The target is a saposin B-type domain-containing protein from Percomorphaceae.

Target sequence: MLTDAEAITFCTLCLFIIKKLESLLPKNMTEDAIKKVMGEVCNLMPEHYKDQCDDFINKYGVEIVEFLLSSAAPHTICTLLHLCLFNEQPVPGLSLLLYS

Starting nanobody, numbered sequentially along the chain: QVQLQESGGGLVQAGGSLRLSCAASGTTSGIRTTGWYRQAPGKEREFVAAILSNGGTYYADSVKGRFTISRDNAKNTVYLQMNSLKPEDTAVYYCAVLRLDRGGRRLDSYWGQGTQVTVSS

Co-folded model of the target and the binder:
């Protein structure tokens, strides 16, 4: 169950989006396959966050595609974008709330 | 095994300019992104600007339009051009590089020692 009052940082938003992307990514990571998944990922976000997800993908999507094509593991991407501080983690419990 | 040499800090009057340099040496293969951070006394370190391996650049809102990050790949050096400096830009500035291993699974960070920027009114 998601809370309407929960504040979300750019780091936390990035980590959620990357986790959703990871769940959709095909075994054969072609540029076209990654771009298709990027166009669909925000549909998996709760309604409250869809606009923020769209803005995020518009701003960072090209860089994320390029990192994935150059073999960066998904879990490194938000730090590579300088959106998360080193060793930063999502707000405790937030991913359970969003997946539930 | 990445060494960073920061330079270009100093004392400057408000409205002035400085160019910071961050020269990387050692095992520079696998460096993917470079960023500048700053820390004023009594405050937490904050993001200033980053440049990604594909050339994409990103800035904190407080410096956008005034600071420009750039890279010279031949010198393994990243620059921060700081224009229209304000007293609130006074801080120790750190460069940081993020290096991925060949497998793309391990991310290591390397930091410079910092260079002082002081902007007087």
């Amino acid at each position: 169950m998601l809370t309407d009052a929960e504040a979300i940082t750019f780091c936390t938003l990035c980590l959620f989006i990357i986790k959703k992307l990871e769940s959709l990514l095909p075994k054969n990571m072609t540029e076209d396959a990654i771009k298709k998944v990027m166009g669909e990922v925000c549909n998996l976000m709760p309604e409250h966050y869809k606009d923020q997800c769209d803005d995020f993908i518009n701003k960072y999507g090209v860089e994320i595609v390029e990192f994935l094509l150059s073999s960066a593991a998904p879990h490194t991407i938000c730090t590579l974008l300088h959106l998360c501080l080193f060793n930063e983690q999502p707000v405790p419990g937030l991913s359970l709330l969003l997946y539930s | 095994q990445v060494q960073l040499q920061e330079s270009g800090g100093g004392l400057v009057q408000a409205g002035g300019s400085l160019r910071l340099s961050c020269a990387a040496s050692g095992t520079t293969s696998g460096i993917r992104t470079t960023g500048w951070y700053r820390q004023a006394p009594g405050k937490e370190r904050e993001f200033v600007a980053a440049i990604l391996s594909n050339g994409g650049t990103y800035y904190a809102d407080s410096v956008k339009g005034r600071f420009t990050i750039s890279r010279d790949n031949a010198k393994n050096t990243v620059y921060l051009q700081m224009n229209s400096l304000k007293p609130e830009d006074t801080a120790v500035y750190y460069c940081a590089v993020l290096r991925l291993d060949r497998g793309g699974r391990r991310l290591d960070s390397y930091w410079g020692q910092g260079t002082q920027v002081t902007v007087s009114s």

All structures and binding effects described here are predicted by computer, and none is measured.

## Step 1: position 52

Arginine in place of the binder's Leu52, in CDR2, is predicted to be very damaging. Leucine rests against the target's Glu63 and Phe67, while the arginine variant cannot be placed reliably. A long, charged side chain probably suits this partly hydrophobic spot poorly, even beside a glutamate.

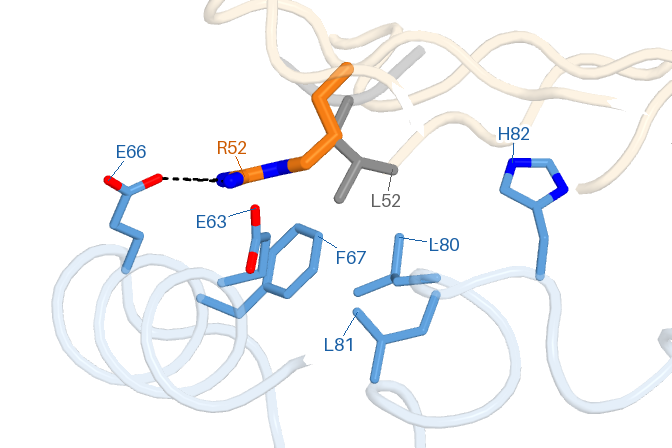
Arginine (orange) in place of Leu52 (gray), with target residues including Glu63 and Phe67 in blue. Dashes in these pictures mark polar contacts in a single prediction; a bond that most other predictions lack is treated as absent in the text.

## Step 2: position 52

With aspartate in place of Leu52, predicted affinity falls. The binding mode is again uncertain. Aspartate could repel the target's Glu63, but since both charges fare badly, the likelier common cause is the loss of leucine's nonpolar surface. Leucine stays.

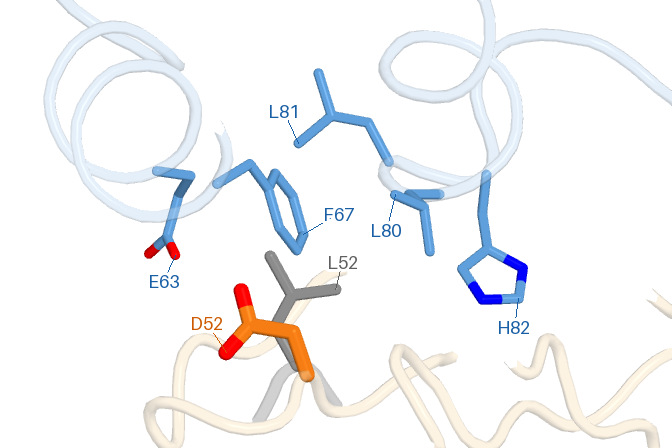
Aspartate in place of Leu52, overlaid on the earlier pose near target Glu63 and Phe67.

## Step 3: position 58

Arginine in place of Tyr58, in CDR2, is predicted to be tolerated, with no clear gain. Tyrosine lies against the target's Tyr60 and Glu63 and hydrogen-bonds to the latter. Arginine keeps Tyr60, reaches Leu83 and bonds instead to the backbone of target Leu81 and His82. The exchange seems about even, and tyrosine is kept.

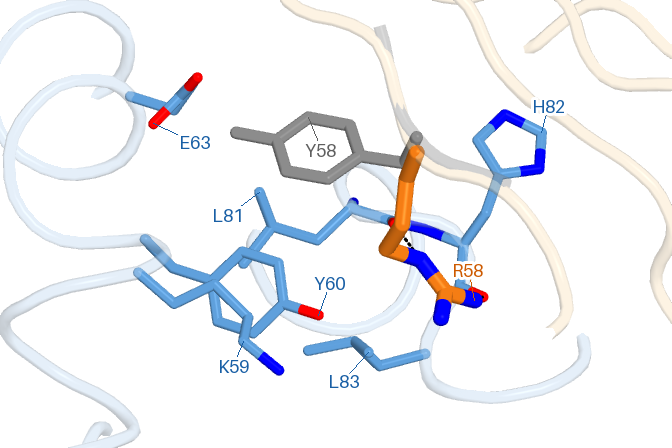
Arginine in place of Tyr58, with target Tyr60, Glu63, Leu81, His82 and Leu83.

## Step 4: position 109

Glutamine in place of Ser109, in CDR3, is predicted to be harmless, leaving the design about level. Either side chain touches the target's Phe86, so the extra length finds no new partner. Elsewhere, binder Thr33 leaves target Phe67 and binder Leu98 leaves target His82. The change is not adopted.

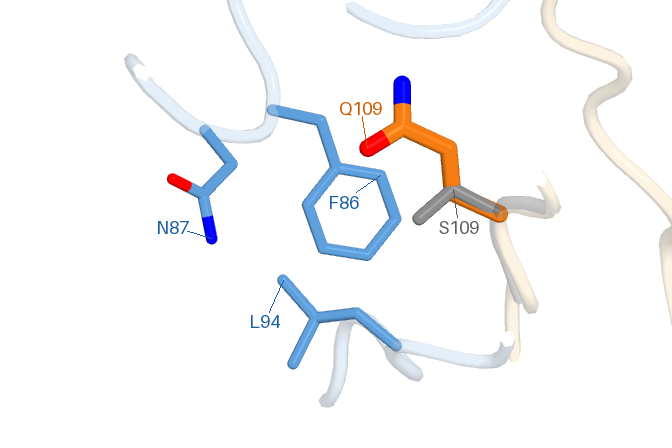
Glutamine in place of Ser109 near target Phe86, with the old binder overlaid on the new pose.

## Step 5: position 54

Predicted affinity rises sharply with serine in place of Asn54, in CDR2. Asparagine hydrogen-bonds to the target's Glu63 and Glu66. Serine keeps only the Glu63 bond, while binder Tyr58 gains one to the backbone of target Lys59. A smaller residue may let the loop settle better against this helix. This becomes the best design so far.

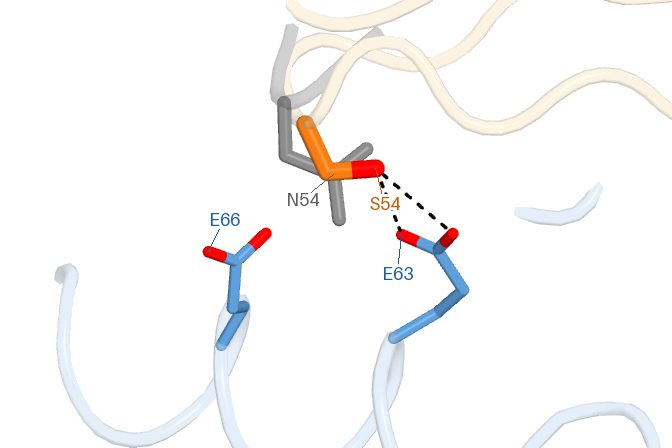
Serine in place of Asn54, beside target Glu63 and Glu66.

## Step 6: position 54

Alanine in place of Ser54 is predicted to be advantageous, and it is carried forward. Serine's hydroxyl bond to the target's Glu63 disappears, as does that of binder Tyr58. Instead, the backbone of binder Ser53, Ala54 and Gly55 bonds to Glu63, and alanine nestles against target Glu63 and Glu66. Backbone NH groups are good partners for a carboxylate, and a small side chain apparently lets them approach.

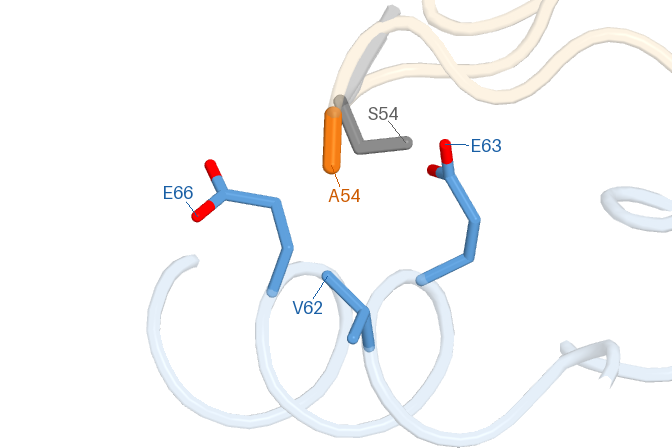
Alanine in place of Ser54 near target Glu63 and Glu66, with the old binder overlaid on the new pose.

## Step 7: position 33

Serine in place of Thr33, in CDR1, is predicted to be helpful and joins the best design so far. It gives up threonine's packing against the target's Phe67 and Leu80 but keeps the hydrogen bonds to His82 and the Leu80 backbone. Target Phe86 trades binder Ser109 for framework Tyr37 and Arg45, and binder Leu98 reaches target Leu85. Removing a methyl group may allow a closer fit.

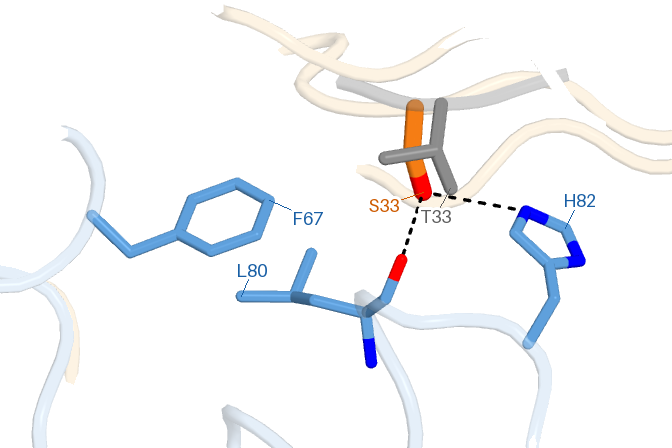
Serine in place of Thr33, with target Phe67, Leu80 and His82.

## Step 8: position 58

Leucine in place of Tyr58 is predicted to be very harmful. Tyrosine now spans the target's Lys59, Tyr60 and Glu63 and bonds to the Lys59 backbone. Leucine touches only Tyr60, and binder Tyr37 and Arg45 lose target Phe86. Hydrophobicity alone seems insufficient here, so tyrosine remains.

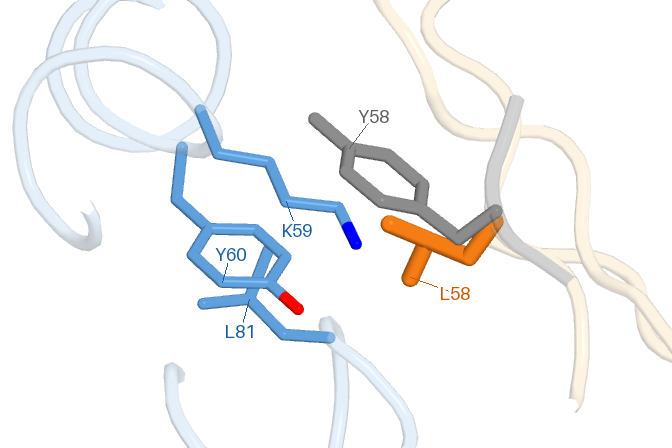
Leucine in place of Tyr58 near target Lys59 and Tyr60, with the old binder overlaid on the new pose.

## Step 9: position 58

With lysine in place of Tyr58, predicted affinity falls steeply. Lysine touches the target's Tyr60, His82 and Leu83 but loses the bond to Lys59, and binder Leu100 leaves target Ala72 and Thr76. Tyrosine and arginine both offer a flat group that hydrogen-bonds here, which may be what matters, although arginine's result comes from an earlier design. The change is dropped.

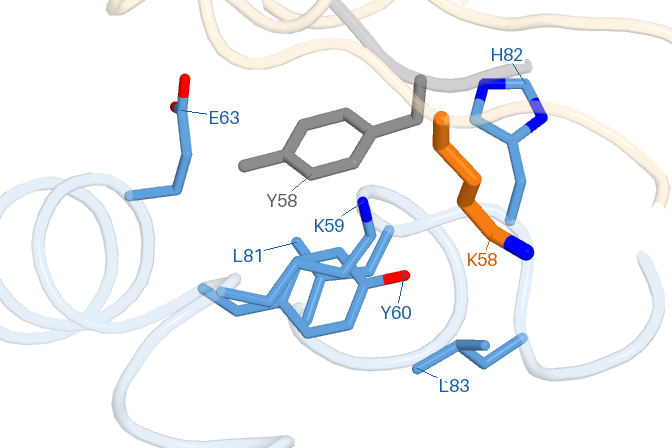
Lysine in place of Tyr58, with target Lys59, Tyr60, His82 and Leu83.

## Step 10: position 96

Proline in place of Ala96, at the base of CDR3, is predicted to be severely damaging. Alanine only grazes the target's His82, so contacts do not explain the result, and the variant has no dependable pose. Proline, which lacks a backbone NH, may disturb the strand supporting the loop. Alanine stays.

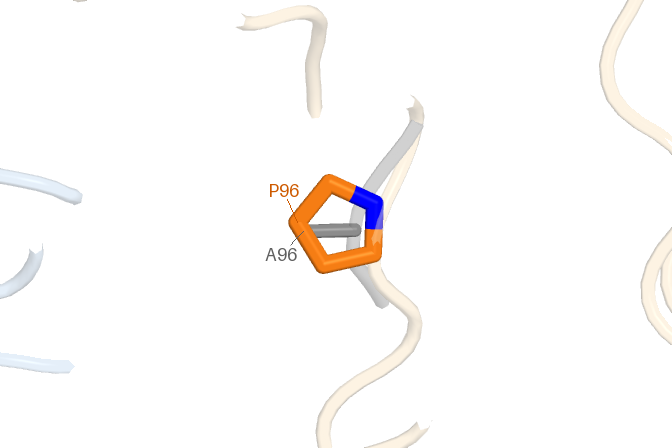
Proline in place of Ala96, overlaid on the earlier pose, with no target residue near enough to draw.

## Step 11: position 107

Predicted affinity falls a long way with glycine in place of Leu107, in CDR3. Leucine covers the target's Thr76, Thr79 and Leu80, whereas glycine merely brushes Phe86. Binder Tyr37 and Arg45 also lose that phenylalanine. Removing the side chain probably uncovers a nonpolar patch and loosens the loop, and leucine is retained.

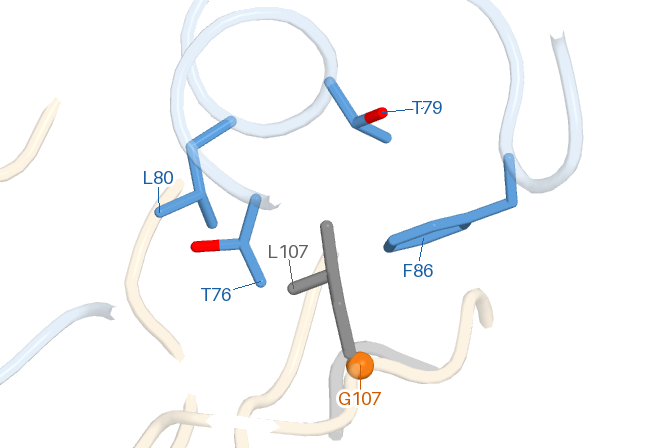
Glycine in place of Leu107, with target Thr76, Thr79, Leu80 and Phe86.

## Step 12: position 100

Asparagine in place of Leu100, in CDR3, is predicted to be harmful. Leucine sits snugly on the target's Ala72, Thr76 and Leu80, which asparagine hardly reaches. A polar amide is probably a poor match for their methyl groups, and contacts gained elsewhere do not compensate. The best design so far is unchanged.

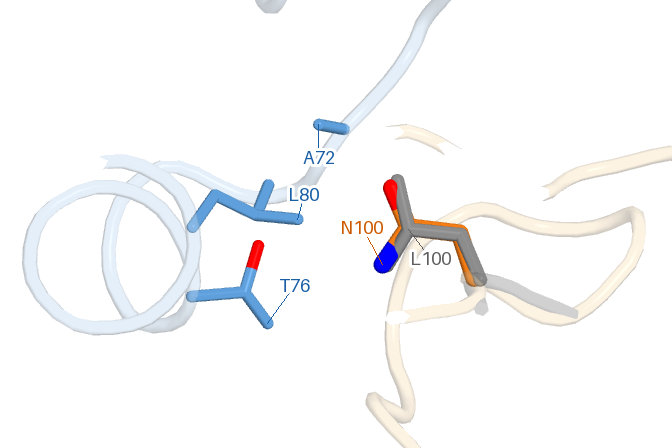
Asparagine in place of Leu100 near target Ala72, Thr76 and Leu80, with the old binder overlaid on the new pose.

## Step 13: position 33

Asparagine in place of Ser33 is predicted to be highly damaging. Serine bonds to the target's His82 and Leu80 backbone, but no trustworthy pose emerges for asparagine. Serine also outperforms threonine, which suggests a tight site with room for little more than a hydroxyl. Serine is kept.

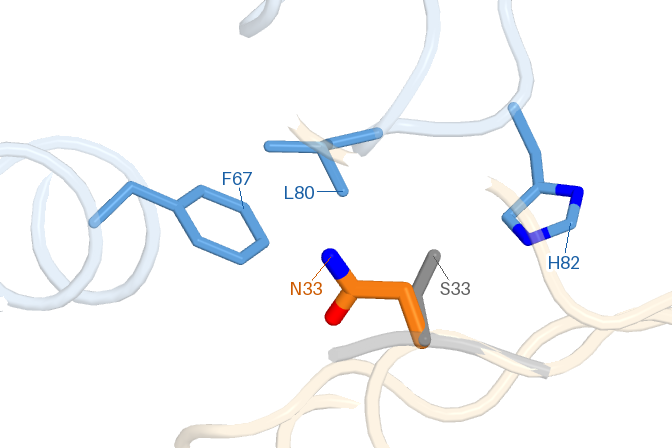
Asparagine in place of Ser33, overlaid on the earlier pose near target Leu80 and His82.

## Step 14: position 98

Lysine in place of Leu98, in CDR3, makes predicted affinity fall sharply. It keeps leucine's contacts with the target's Thr79, Leu80 and His82 but loses Leu85, while binder Tyr37, Arg45 and Trp111 all part from target Phe86. A charge is probably costly in this largely nonpolar cluster. Leucine remains.

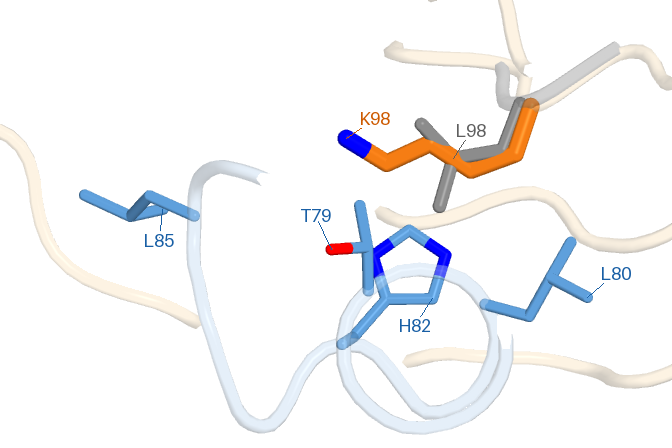
Lysine in place of Leu98, with target Thr79, Leu80, His82 and Leu85.

## Step 15: position 35

Leucine in place of Gly35, in CDR1, is predicted to be strongly harmful. Glycine makes only glancing contact with the target's His82, and the variant's placement is uncertain. Glycine may leave space for the histidine that a bulky side chain would fill. The change is set aside.

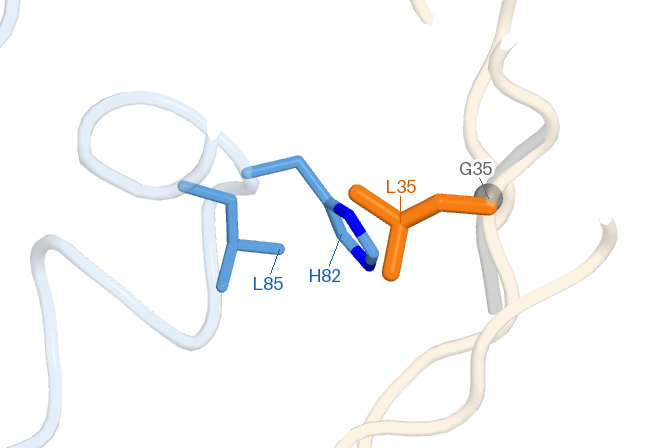
Leucine in place of Gly35, overlaid on the earlier pose near target His82 and Leu85.

## Step 16: position 100

With tyrosine in place of Leu100, predicted affinity falls greatly. Leucine fits against the target's Ala72, Thr76 and Leu80, while the tyrosine variant yields no convincing complex. Taken with asparagine, this suggests that the site needs a nonpolar side chain of moderate size. Leucine stays.

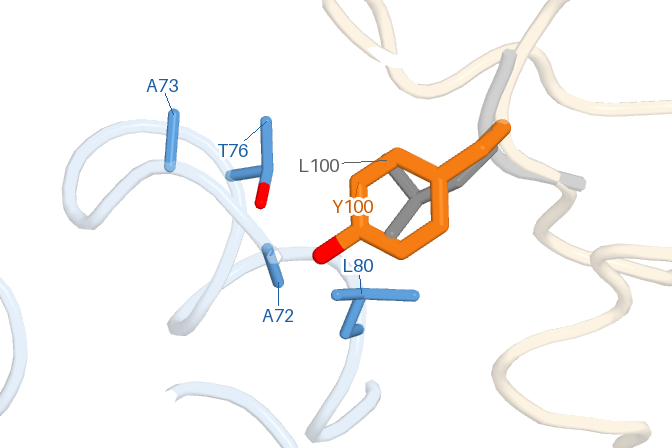
Tyrosine in place of Leu100, overlaid on the earlier pose near target Ala72, Thr76 and Leu80.

## Step 17: position 53

Lysine in place of Ser53, in CDR2, is predicted to be damaging. It preserves the backbone bond to the target's Glu63 and the contact with Phe67, and adds contact with Glu66, so local contacts do not explain the decline. Farther away, binder Arg45 loses target Phe86 and binder Leu98 loses target Leu85, perhaps through a small shift in pose. Serine is retained.

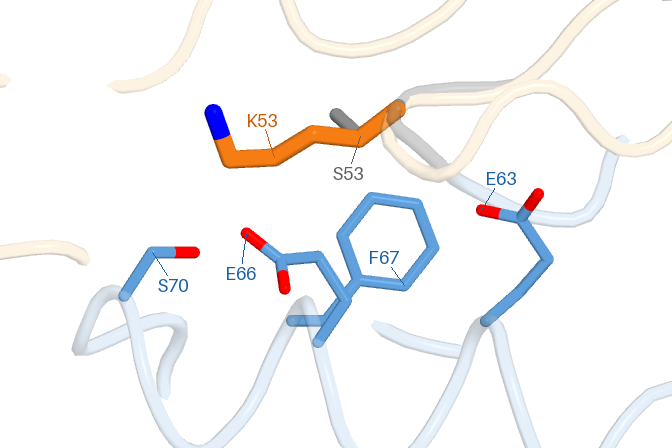
Lysine in place of Ser53, with target Glu63, Glu66 and Phe67.

## What the target asks of a binder

The best design overall comes from step 7, with serine in place of Thr33 and alanine in place of Asn54. Its predicted binding is far better than that of the starting nanobody, and its modelled interface is confident.

Final sequence: QVQLQESGGGLVQAGGSLRLSCAASGTTSGIRSTGWYRQAPGKEREFVAAILSAGGTYYADSVKGRFTISRDNAKNTVYLQMNSLKPEDTAVYYCAVLRLDRGGRRLDSYWGQGTQVTVSS

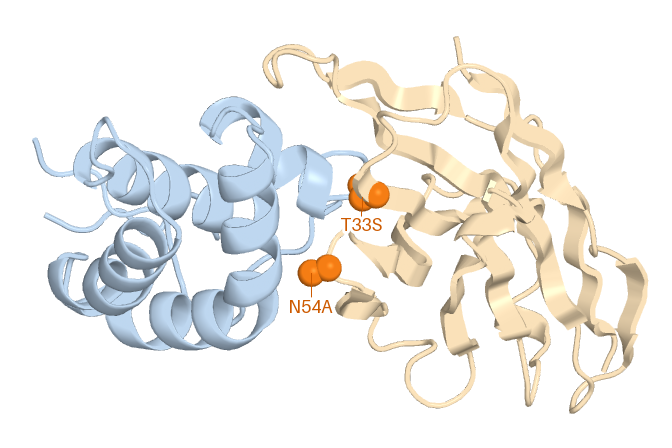
The final complex, with the target pale blue, the binder pale orange and the changed side chains as orange spheres.

The predictions favor leucines at binder positions 98, 100 and 107, covering the target's nonpolar surface around Thr76, Thr79 and Leu80. Around target His82, they favor a small hydroxyl at binder position 33 and glycine at 35, with the nanobody's framework meeting target Phe86 nearby.

Along the target helix bearing Glu63 and Glu66, the predictions favor small residues at binder positions 53 and 54, with the CDR2 backbone supplying hydrogen bonds. Leucine is preferred at 52 and tyrosine at 58, where arginine is tolerated in the starting design.

They weigh against charge at binder positions 52 and 98, added bulk at 33, 35 and 100, asparagine at 100, proline at 96, glycine at 107 and leucine at 58. Despite the nearby target glutamates, neither arginine at 52 nor lysine at 53 or 58 is favored.